The target was a CdiI immunity protein domain-containing protein from Actinomycetes.

Target sequence: MISEGLQDFLTSYCGADEDMAETRRIMQGEAGAYFAPWLKPELDAAIADQSVSPEQARYLMSRRFGNAEEVAEWLAGLRREWFG

Starting nanobody, numbered sequentially along the chain: QVQLQESGGGLVQAGGSLRLSCAASAAISDFELMGWYRQAPGKERAAAAAAYGSGLSSAADSVKGRFTISRDNAKNTVYLQMNSLKPEDTAVYYCAALPRRGPKRLYWGQGTQVTVSS

This is the structural model for those sequences.
Amino acid sequence: MISEGLQDFLTSYCGADEDMAETRRIMQGEAGAYFAPWLKPELDAAIADQSVSPEQARYLMSRRFGNAEEVAEWLAGLRREWFG
Amino acid sequence: QVQLQESGGGLVQAGGSLRLSCAASAAISDFELMGWYRQAPGKERAAAAAAYGSGLSSAADSVKGRFTISRDNAKNTVYLQMNSLKPEDTAVYYCAALPRRGPKRLYWGQGTQVTVSS
């Protein structure tokens, strides 16, 4: 089960109604220094363990995925885009 | 627009303590992040400590164990308790906030000077 902090982040910054280019700018800008130390390891764990289910993705972000692997692949794309 | 008002800066002897305050014009729950950056003369502005909407907090390695961030939701205020101050902590300290909704950008306070004398 992912942390409450990661759940909150996904809801606030990765929801279907959010501008993902804006989120990218935040992660790559000055605020990124606060997110990266905790968010990067938590994303890595969630991706590796496929611990975000399609149900959780829909609940947290209003996004639809076919299975947990698809969620993990989407998160891996974001993690690579934000942190390299 | 979010407005942030810092207070509590000043001159303090090395080894001393200071508490900075940052009052927000909106509820603290409206922010994903509220934190403190500092800028020493001739250096880039750098993160010092932050509180997250989740209740987590963080601090830069250079201030860990000495600086503690806290918040008072009833007063819409975030505090930075600075202990065991060193001359290298001398800087302008800026409160910054990142909203959960609306345009996602850091909002900055005006800064408050902290000077630590040896």
């Amino acid at each position: 089960m992912i942390s409450e902090g990661l759940q909150d982040f996904l809801t606030s910054y990765c929801g279907a109604d959010e501008d993902m280019a804006e989120t990218r700018r935040i992660m790559q800008g000055e605020a990124g220094a606060y997110f990266a130390p905790w968010l990067k390891p938590e994303l890595d764990a969630a991706i590796a363990d496929q611990s975000v289910s399609p149900e959780q993705a829909r609940y947290l972000m209003s996004r639809r995925f076919g299975n947990a692997e698809e969620v993990a692949e989407w998160l891996a794309g974001l993690r690579r885009e934000w942190f390299g | 627009q979010v407005q942030l008002q810092e207070s509590g800066g000043g001159l303090v002897q090395a080894g001393g303590s200071l508490r900075l305050s940052c009052a927000a014009s909106a509820a603290i729950s409206d922010f994903e992040l509220m934190g403190w950056y500092r800028q020493a003369p001739g250096k880039e502005r750098a993160a010092a400590a932050a509180a997250y909407g989740s209740g987590l907090s963080s601090a830069a390695d250079s201030v860990k164990g000495r600086f503690t961030i806290s918040r008072d939701n009833a007063k819409n205020t975030v505090y930075l308790q600075m202990n065991s101050l060193k001359p290298e902590d001398t800087a302008v300290y800026y409160c910054a906030a990142l909203p959960r909704r609306g345009p996602k950008r850091l909002y900055w306070g005006q800064g408050t000077q902290v000077t630590v004398s040896s």

All structures and binding outcomes described here were predicted by computation, and none was measured.

The first round put isoleucine in place of the binder's Leu33 in CDR1 and tyrosine in place of Leu106 in CDR3. Leu33 had rested on the target's Tyr34, and Leu106 on its Glu30 and Ala31. The predicted effect on binding was detrimental, and the starting design remained the baseline. No reliable pose emerged, so the fault could not be traced to either mutation.

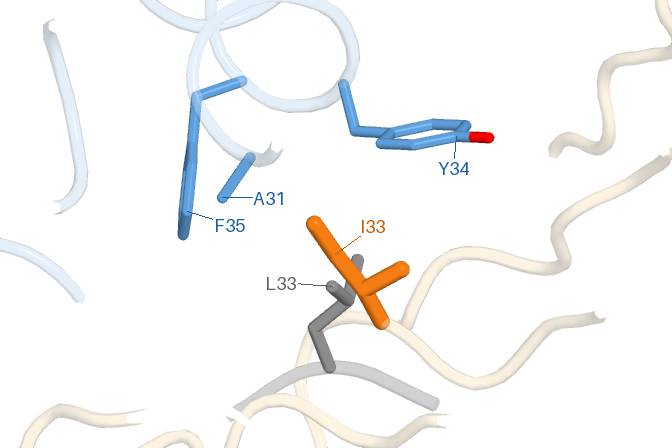
Isoleucine in place of Leu33 near the target's Ala31, Tyr34 and Phe35, with the old side chain gray, the new one orange and target residues blue. Throughout, dashed lines are the polar contacts of just the one model drawn; the text counts only contacts that most of the models share.

The second round placed asparagine at the binder's Leu33 and histidine at Gly35, which had only grazed the target's Tyr34. With these mutations the modelled hold loosened, and both were dropped. The binder could not be placed with confidence. A polar amide may have been a poor partner for the tyrosine ring, or histidine may have needed room that only glycine left.

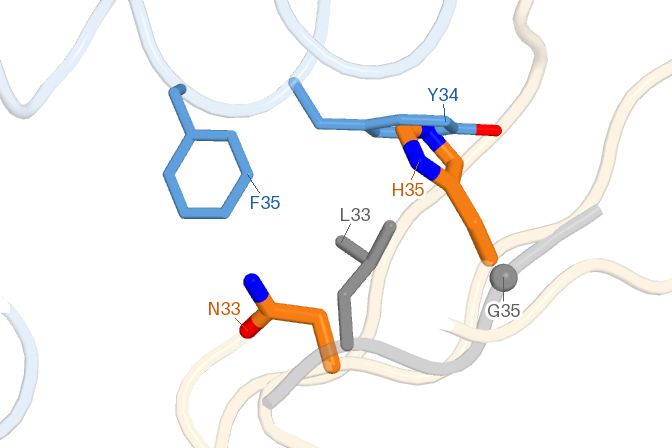
Asparagine in place of Leu33 and histidine in place of Gly35, laid onto the earlier pose beside the target's Tyr34 and Phe35.

Three CDR3 mutations followed: tyrosine in place of Leu98, glycine in place of Arg100 and arginine in place of Pro103. Leu98 had nestled against the target's Tyr13, Ile26 and Phe35, Arg100 had formed a salt bridge with its Asp8, and Pro103 had brushed its Glu22. As far as predicted binding went, the set was detrimental and was discarded. The pose was uncertain, but glycine could not have kept the salt bridge, and tyrosine may have crowded the hydrophobic patch.

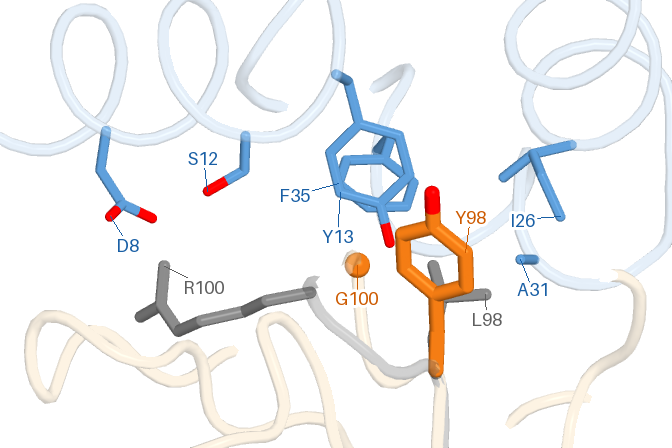
Tyrosine in place of Leu98 and glycine in place of Arg100, laid onto the earlier pose near the target's Asp8, Tyr13, Ile26 and Phe35.

The fourth round tried valine in place of the binder's Glu32 and lysine in place of Leu106. Glu32 had lain against the target's Tyr13 and Phe35, close to the like charge of its Asp8. The result was a looser computed hold, and the baseline stood. No dependable pose was found. Any relief from removing the acid may have been outweighed by the loss of leucine's packing at 106.

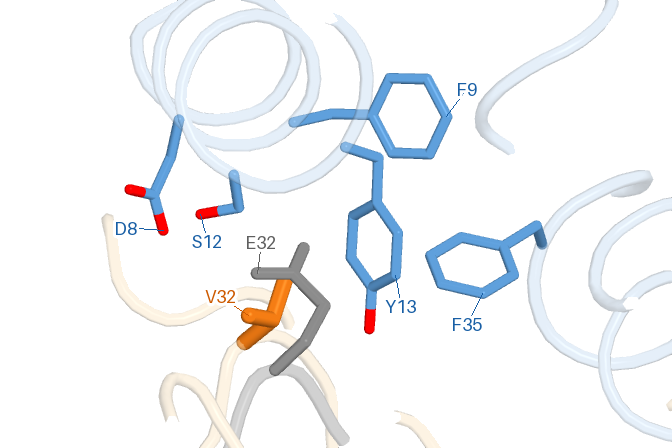
Valine in place of Glu32 near the target's Asp8, Phe9, Tyr13 and Phe35.

Next came methionine in place of the binder's Leu33, the neighbor of the target's Tyr34, and arginine in place of Ser54 in CDR2, which had scarcely reached the target's Gly5. The pair appeared to boost predicted binding greatly and became the baseline. Met33 touched the target's Ala31 as well as Tyr34, and Arg54 formed a salt bridge with its Asp8. The binder's Glu32 also left the vicinity of Asp8 and hydrogen-bonded to Tyr34. A better match of charges around Asp8 plausibly helped, though neither mutation was tested alone.

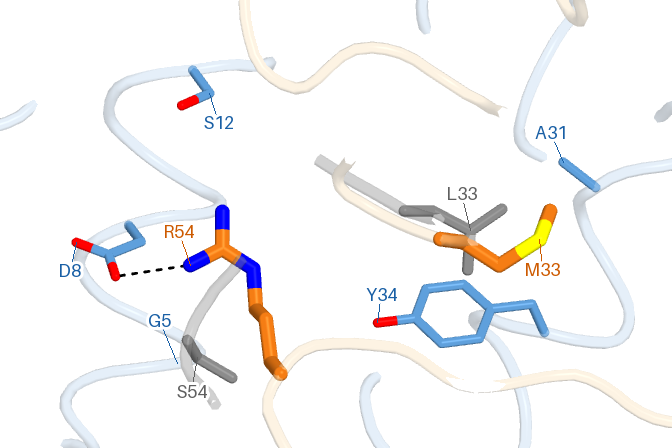
Arginine in place of Ser54 and methionine in place of Leu33, with the target's Gly5, Asp8, Ala31 and Tyr34.

The sixth round introduced isoleucine in place of the binder's Glu32, by then lying against the target's Tyr34 and Phe35, and threonine in place of Ser58 in CDR2, which had no lasting contact. Predicted binding increased, and both were carried forward. Ile32 gave up the glutamate's hydrogen bonds and packed on the target's Phe9 and Tyr13, while Thr58 met its Trp38. The binder's framework also regained contacts with Tyr34 that had lapsed in the previous round. A hydrocarbon side chain probably suited this aromatic surface better than a carboxylate, which is costly to strip of water.

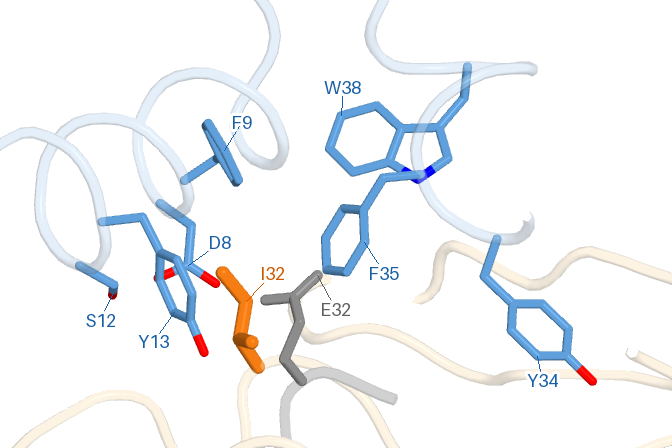
Isoleucine in place of Glu32 among the target's Asp8, Phe9, Tyr13, Tyr34 and Phe35.

The seventh round put lysine in place of the binder's Leu56, a CDR2 residue resting on the target's Trp38, along with threonine in place of Leu98 and leucine in place of Arg100. The latter two had supplied CDR3's packing on the hydrophobic patch and its salt bridge to the target's Asp8. The effect on computed binding was severely detrimental, and none was kept. No pose could be trusted, but the loop had plausibly lost two anchors at once.

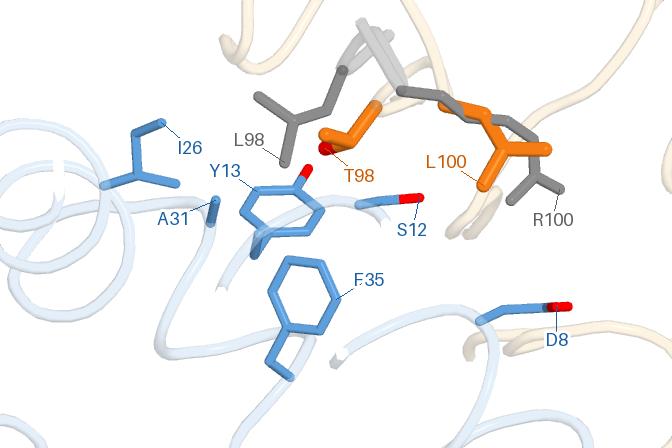
Threonine in place of Leu98 and leucine in place of Arg100, with the target's Asp8, Tyr13, Ile26 and Phe35.

Histidine was then tried in place of the binder's Tyr52 in CDR2, with phenylalanine in place of Leu98. Tyr52 had hydrogen-bonded to the backbone of the target's Tyr34 and packed on Tyr34, Phe35 and Trp38. With this pair the predicted hold loosened sharply, leaving the baseline unchanged. Phe98 kept leucine's partners and added the target's Ala31, but His52 touched only its Gly5 and Trp38. The framework lost packing on Tyr34 and the salt bridge from its Arg45 to the target's Glu30. The bulkier ring at 98 may have displaced the binder.

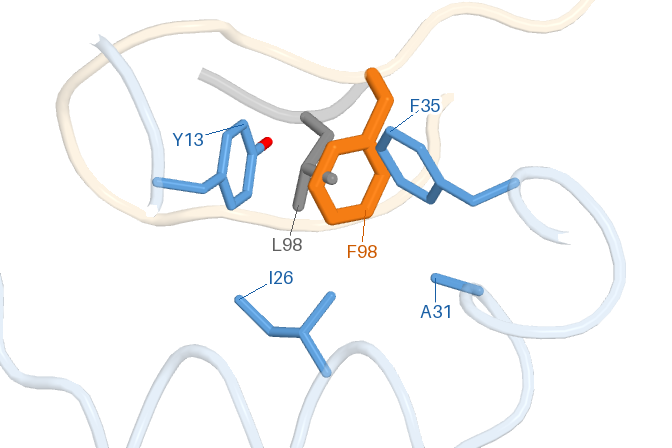
Phenylalanine in place of Leu98 beside the target's Tyr13, Ile26, Ala31 and Phe35.

The ninth round set lysine in place of the binder's Arg101, at the fringe of the target's Glu18, and proline in place of Leu106, which lay on its Glu30 and Ala31. For predicted binding, the combination was strongly detrimental and was set aside. Lys101 found no steady partner, Pro106 reached only Ala31, and the binder's Lys104 stopped packing on the target's Glu22. Proline was the likelier cause, since it shortens the side chain and constrains the backbone, whereas lysine preserves arginine's charge.

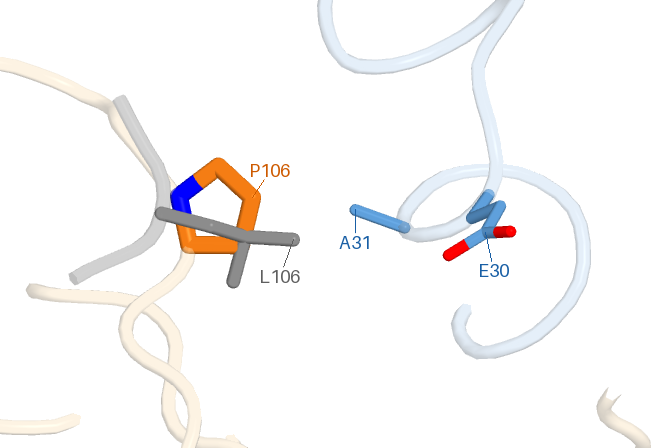
Proline in place of Leu106 near the target's Glu30 and Ala31.

The tenth round combined methionine in place of the binder's Thr58, tyrosine in place of Gly102 and lysine in place of Leu106. The old residues had touched, respectively, the target's Trp38, the edge of Glu22, and Glu30 with Ala31. The modelled hold became far looser, and the mutations were abandoned. As in the earlier variant with Lys106, there was no convincing pose, which suggested that a nearby glutamate was not enough to make a positive charge useful there.

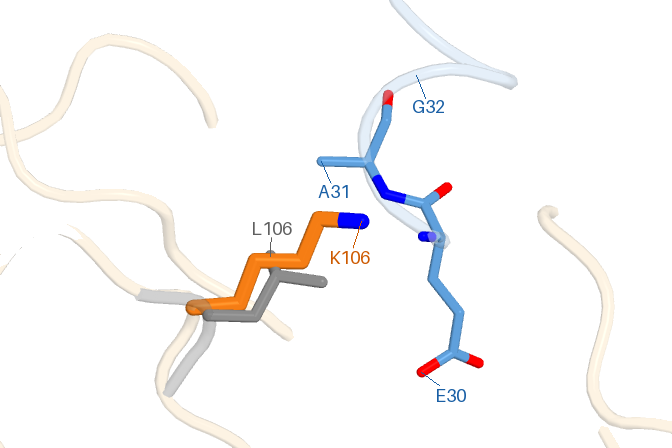
Lysine in place of Leu106, laid onto the earlier pose by the target's Glu30, Ala31 and Gly32.

Three CDR2 mutations came next: histidine in place of Tyr52, arginine in place of Leu56 and threonine in place of Ser57. Tyr52 and Leu56 had both leaned on the target's Trp38, while Ser57 had no regular partner. The set appeared to strengthen computed binding and became the baseline. His52 this time kept all of tyrosine's contacts, casting more suspicion on Phe98 in the eighth round. Thr57 stayed clear of the target. Arg56 still packed on Trp38 and added a salt bridge to the target's Glu42. That was the likeliest source of the gain, as arginine can lie along a ring while its tip pairs with an acid.

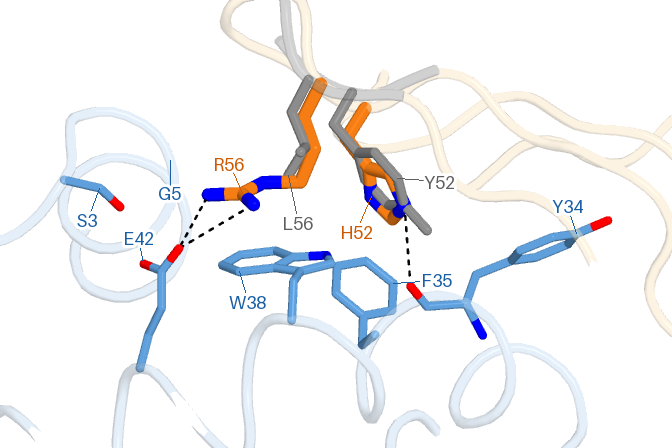
Histidine in place of Tyr52 and arginine in place of Leu56, with the target's Tyr34, Phe35, Trp38 and Glu42.

The twelfth round restored leucine in place of the binder's Met33, and put phenylalanine in place of Arg54 and lysine in place of Arg101. Met33 had been touching the target's Tyr34 and Phe35. Arg54 now only packed on its Glu4, without the earlier salt bridge, and Arg101 had no steady contact. Predicted binding rose, and all three were adopted. Leu33 kept methionine's partners, Lys101 remained free, and Phe54 covered both Glu4 and Asp8. The broader packing may have helped, although the mutations were not separated.

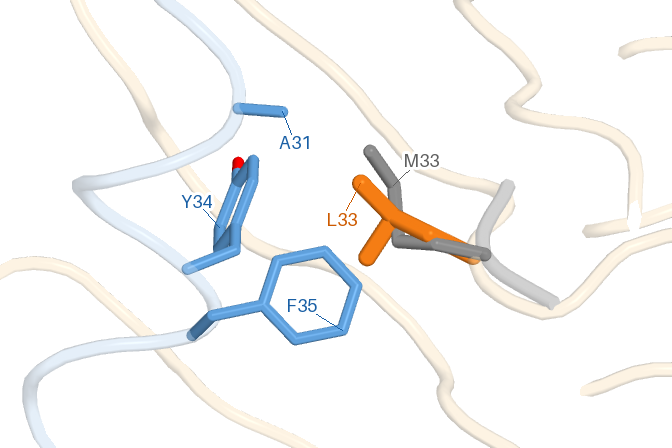
Leucine in place of Met33 beside the target's Ala31, Tyr34 and Phe35.

In the thirteenth round, CDR3 received methionine in place of Leu98, histidine in place of Lys104 and tyrosine in place of Leu106. The leucines had held their usual contacts, while Lys104 had packed on the target's Tyr13 and Glu22 and formed a salt bridge with its Glu18. The predicted effect was unfavorable, and the baseline was retained. Met98 traded the target's Ile26 for Ala31, and Tyr106 hydrogen-bonded to the Ala31 backbone but lost Glu30. His104 made no stable contact, probably being too short and too weakly charged to stand in for lysine.

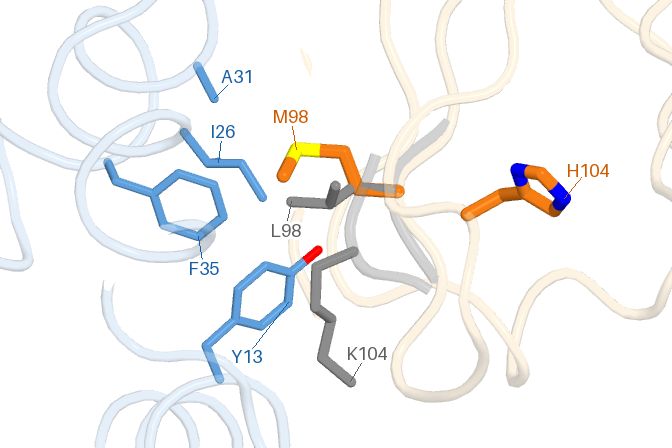
Histidine in place of Lys104 and methionine in place of Leu98, with the old binder laid onto the new pose near the target's Tyr13, Ile26, Ala31 and Phe35.

The fourteenth round tried asparagine in place of the binder's Phe54, tyrosine in place of Thr58 and arginine in place of Pro99. Phe54 had covered the target's Glu4 and Asp8, Thr58 had skimmed its Tyr34 and Trp38, and Pro99 had made a backbone hydrogen bond to its Tyr13. With these, the computed hold weakened, and they were not kept. Asn54 touched only the target's Gly5, Tyr58 packed on its Tyr34 and Pro37, and Arg99 preserved the hydrogen bond. The binder's Leu98 lost Tyr13 and its Leu106 lost Glu30, perhaps because the loop shifted without proline's rigidity.

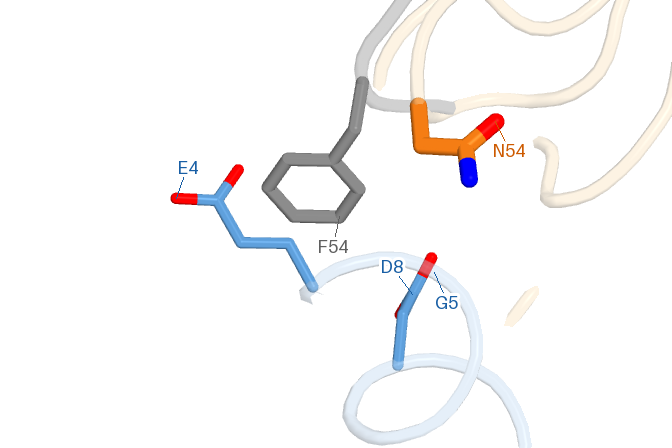
Asparagine in place of Phe54 near the target's Glu4, Gly5 and Asp8.

Leucine was then put in place of the binder's Ile32, which had packed on the target's Asp8, Phe9, Tyr13 and Phe35, and isoleucine in place of Arg100, the salt-bridge partner of Asp8. In terms of predicted binding, the pair was highly detrimental and was rejected. Leu32 kept the three aromatic contacts, but Ile100 merely skirted the target's Ser12 and Tyr13. Neither engaged Asp8, and the missing salt bridge seemed the main cost.

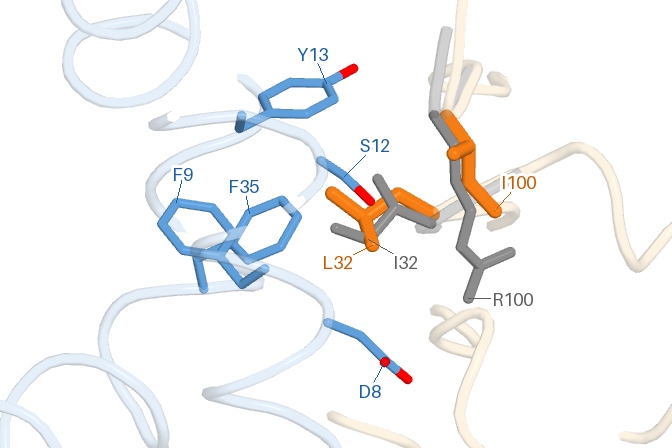
Leucine in place of Ile32 and isoleucine in place of Arg100, with the target's Asp8, Phe9, Ser12, Tyr13 and Phe35.

The sixteenth round placed threonine at the binder's Ile32, amid the same aromatic cluster, and isoleucine at Leu106, over the target's Glu30 and Ala31. The modelled hold was looser, and the baseline stayed. Thr32 hydrogen-bonded to the target's Tyr13 but lost Asp8, Phe9 and Phe35, while Ile106 made only glancing contact. The new hydrogen bond apparently did not repay the lost packing.

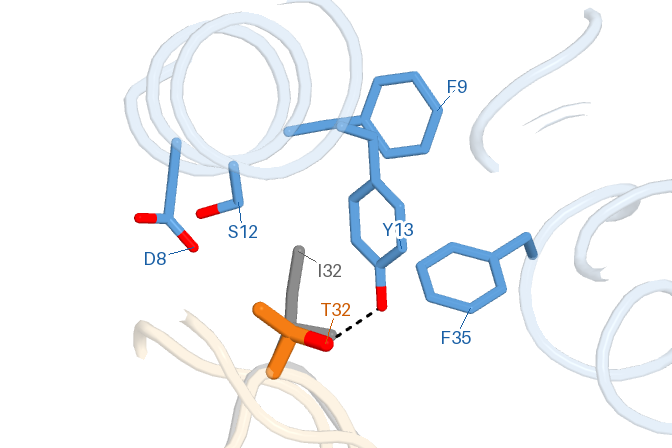
Threonine in place of Ile32 near the target's Asp8, Phe9, Tyr13 and Phe35.

The best design was therefore that of the twelfth round, predicted to bind far better than the start, with a confidently modelled interface. It differed from the start by Ile32, His52, Phe54, Arg56, Thr57, Thr58 and Lys101.

Final sequence: QVQLQESGGGLVQAGGSLRLSCAASAAISDFILMGWYRQAPGKERAAAAAAHGFGRTTAADSVKGRFTISRDNAKNTVYLQMNSLKPEDTAVYYCAALPRKGPKRLYWGQGTQVTVSS

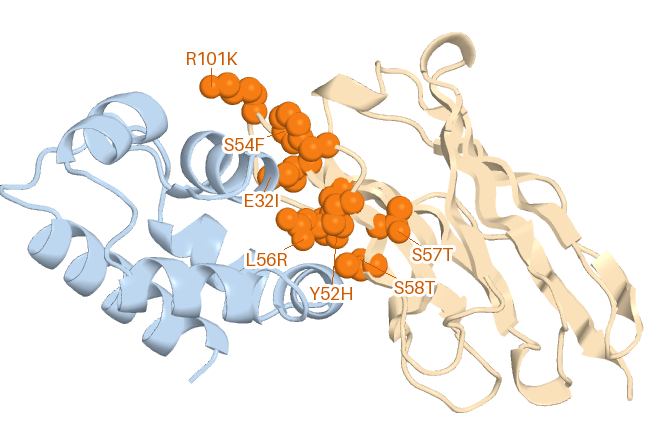
The whole final complex, with the target pale blue, the binder pale orange and the side chains that differ from the start as orange spheres.

The predictions favored a binder that covered the target's aromatic residues with closely fitting side chains and met the surrounding acids with long, positive ones. The target's Tyr34 was central, enclosed by the binder's Leu33, Tyr37, Ala47, Ala50 and His52 and hydrogen-bonded by the framework backbone. Isoleucine at binder position 32 and leucine at 98 covered the patch formed by the target's Phe9, Tyr13, Ile26 and Phe35. Leu106 lay on the target's Glu30 and Ala31, and Phe54 on its Glu4 and Asp8. The favored salt bridges ran from the binder's Arg45, Arg56, Arg100 and Lys104 to the target's Glu30, Glu42, Asp8 and Glu18, respectively.

The models allowed leucine or methionine at binder position 33, tyrosine or histidine at 52, and arginine or lysine at 101. They argued against an acidic or small polar residue at 32, and against giving up the positive charge at 100 or 104. Every variant that replaced Leu98, Arg100 or Leu106 was predicted to bind less well, even when the substitution was conservative. Since mutations always came in groups, these recurring patterns were firmer guides than any single round.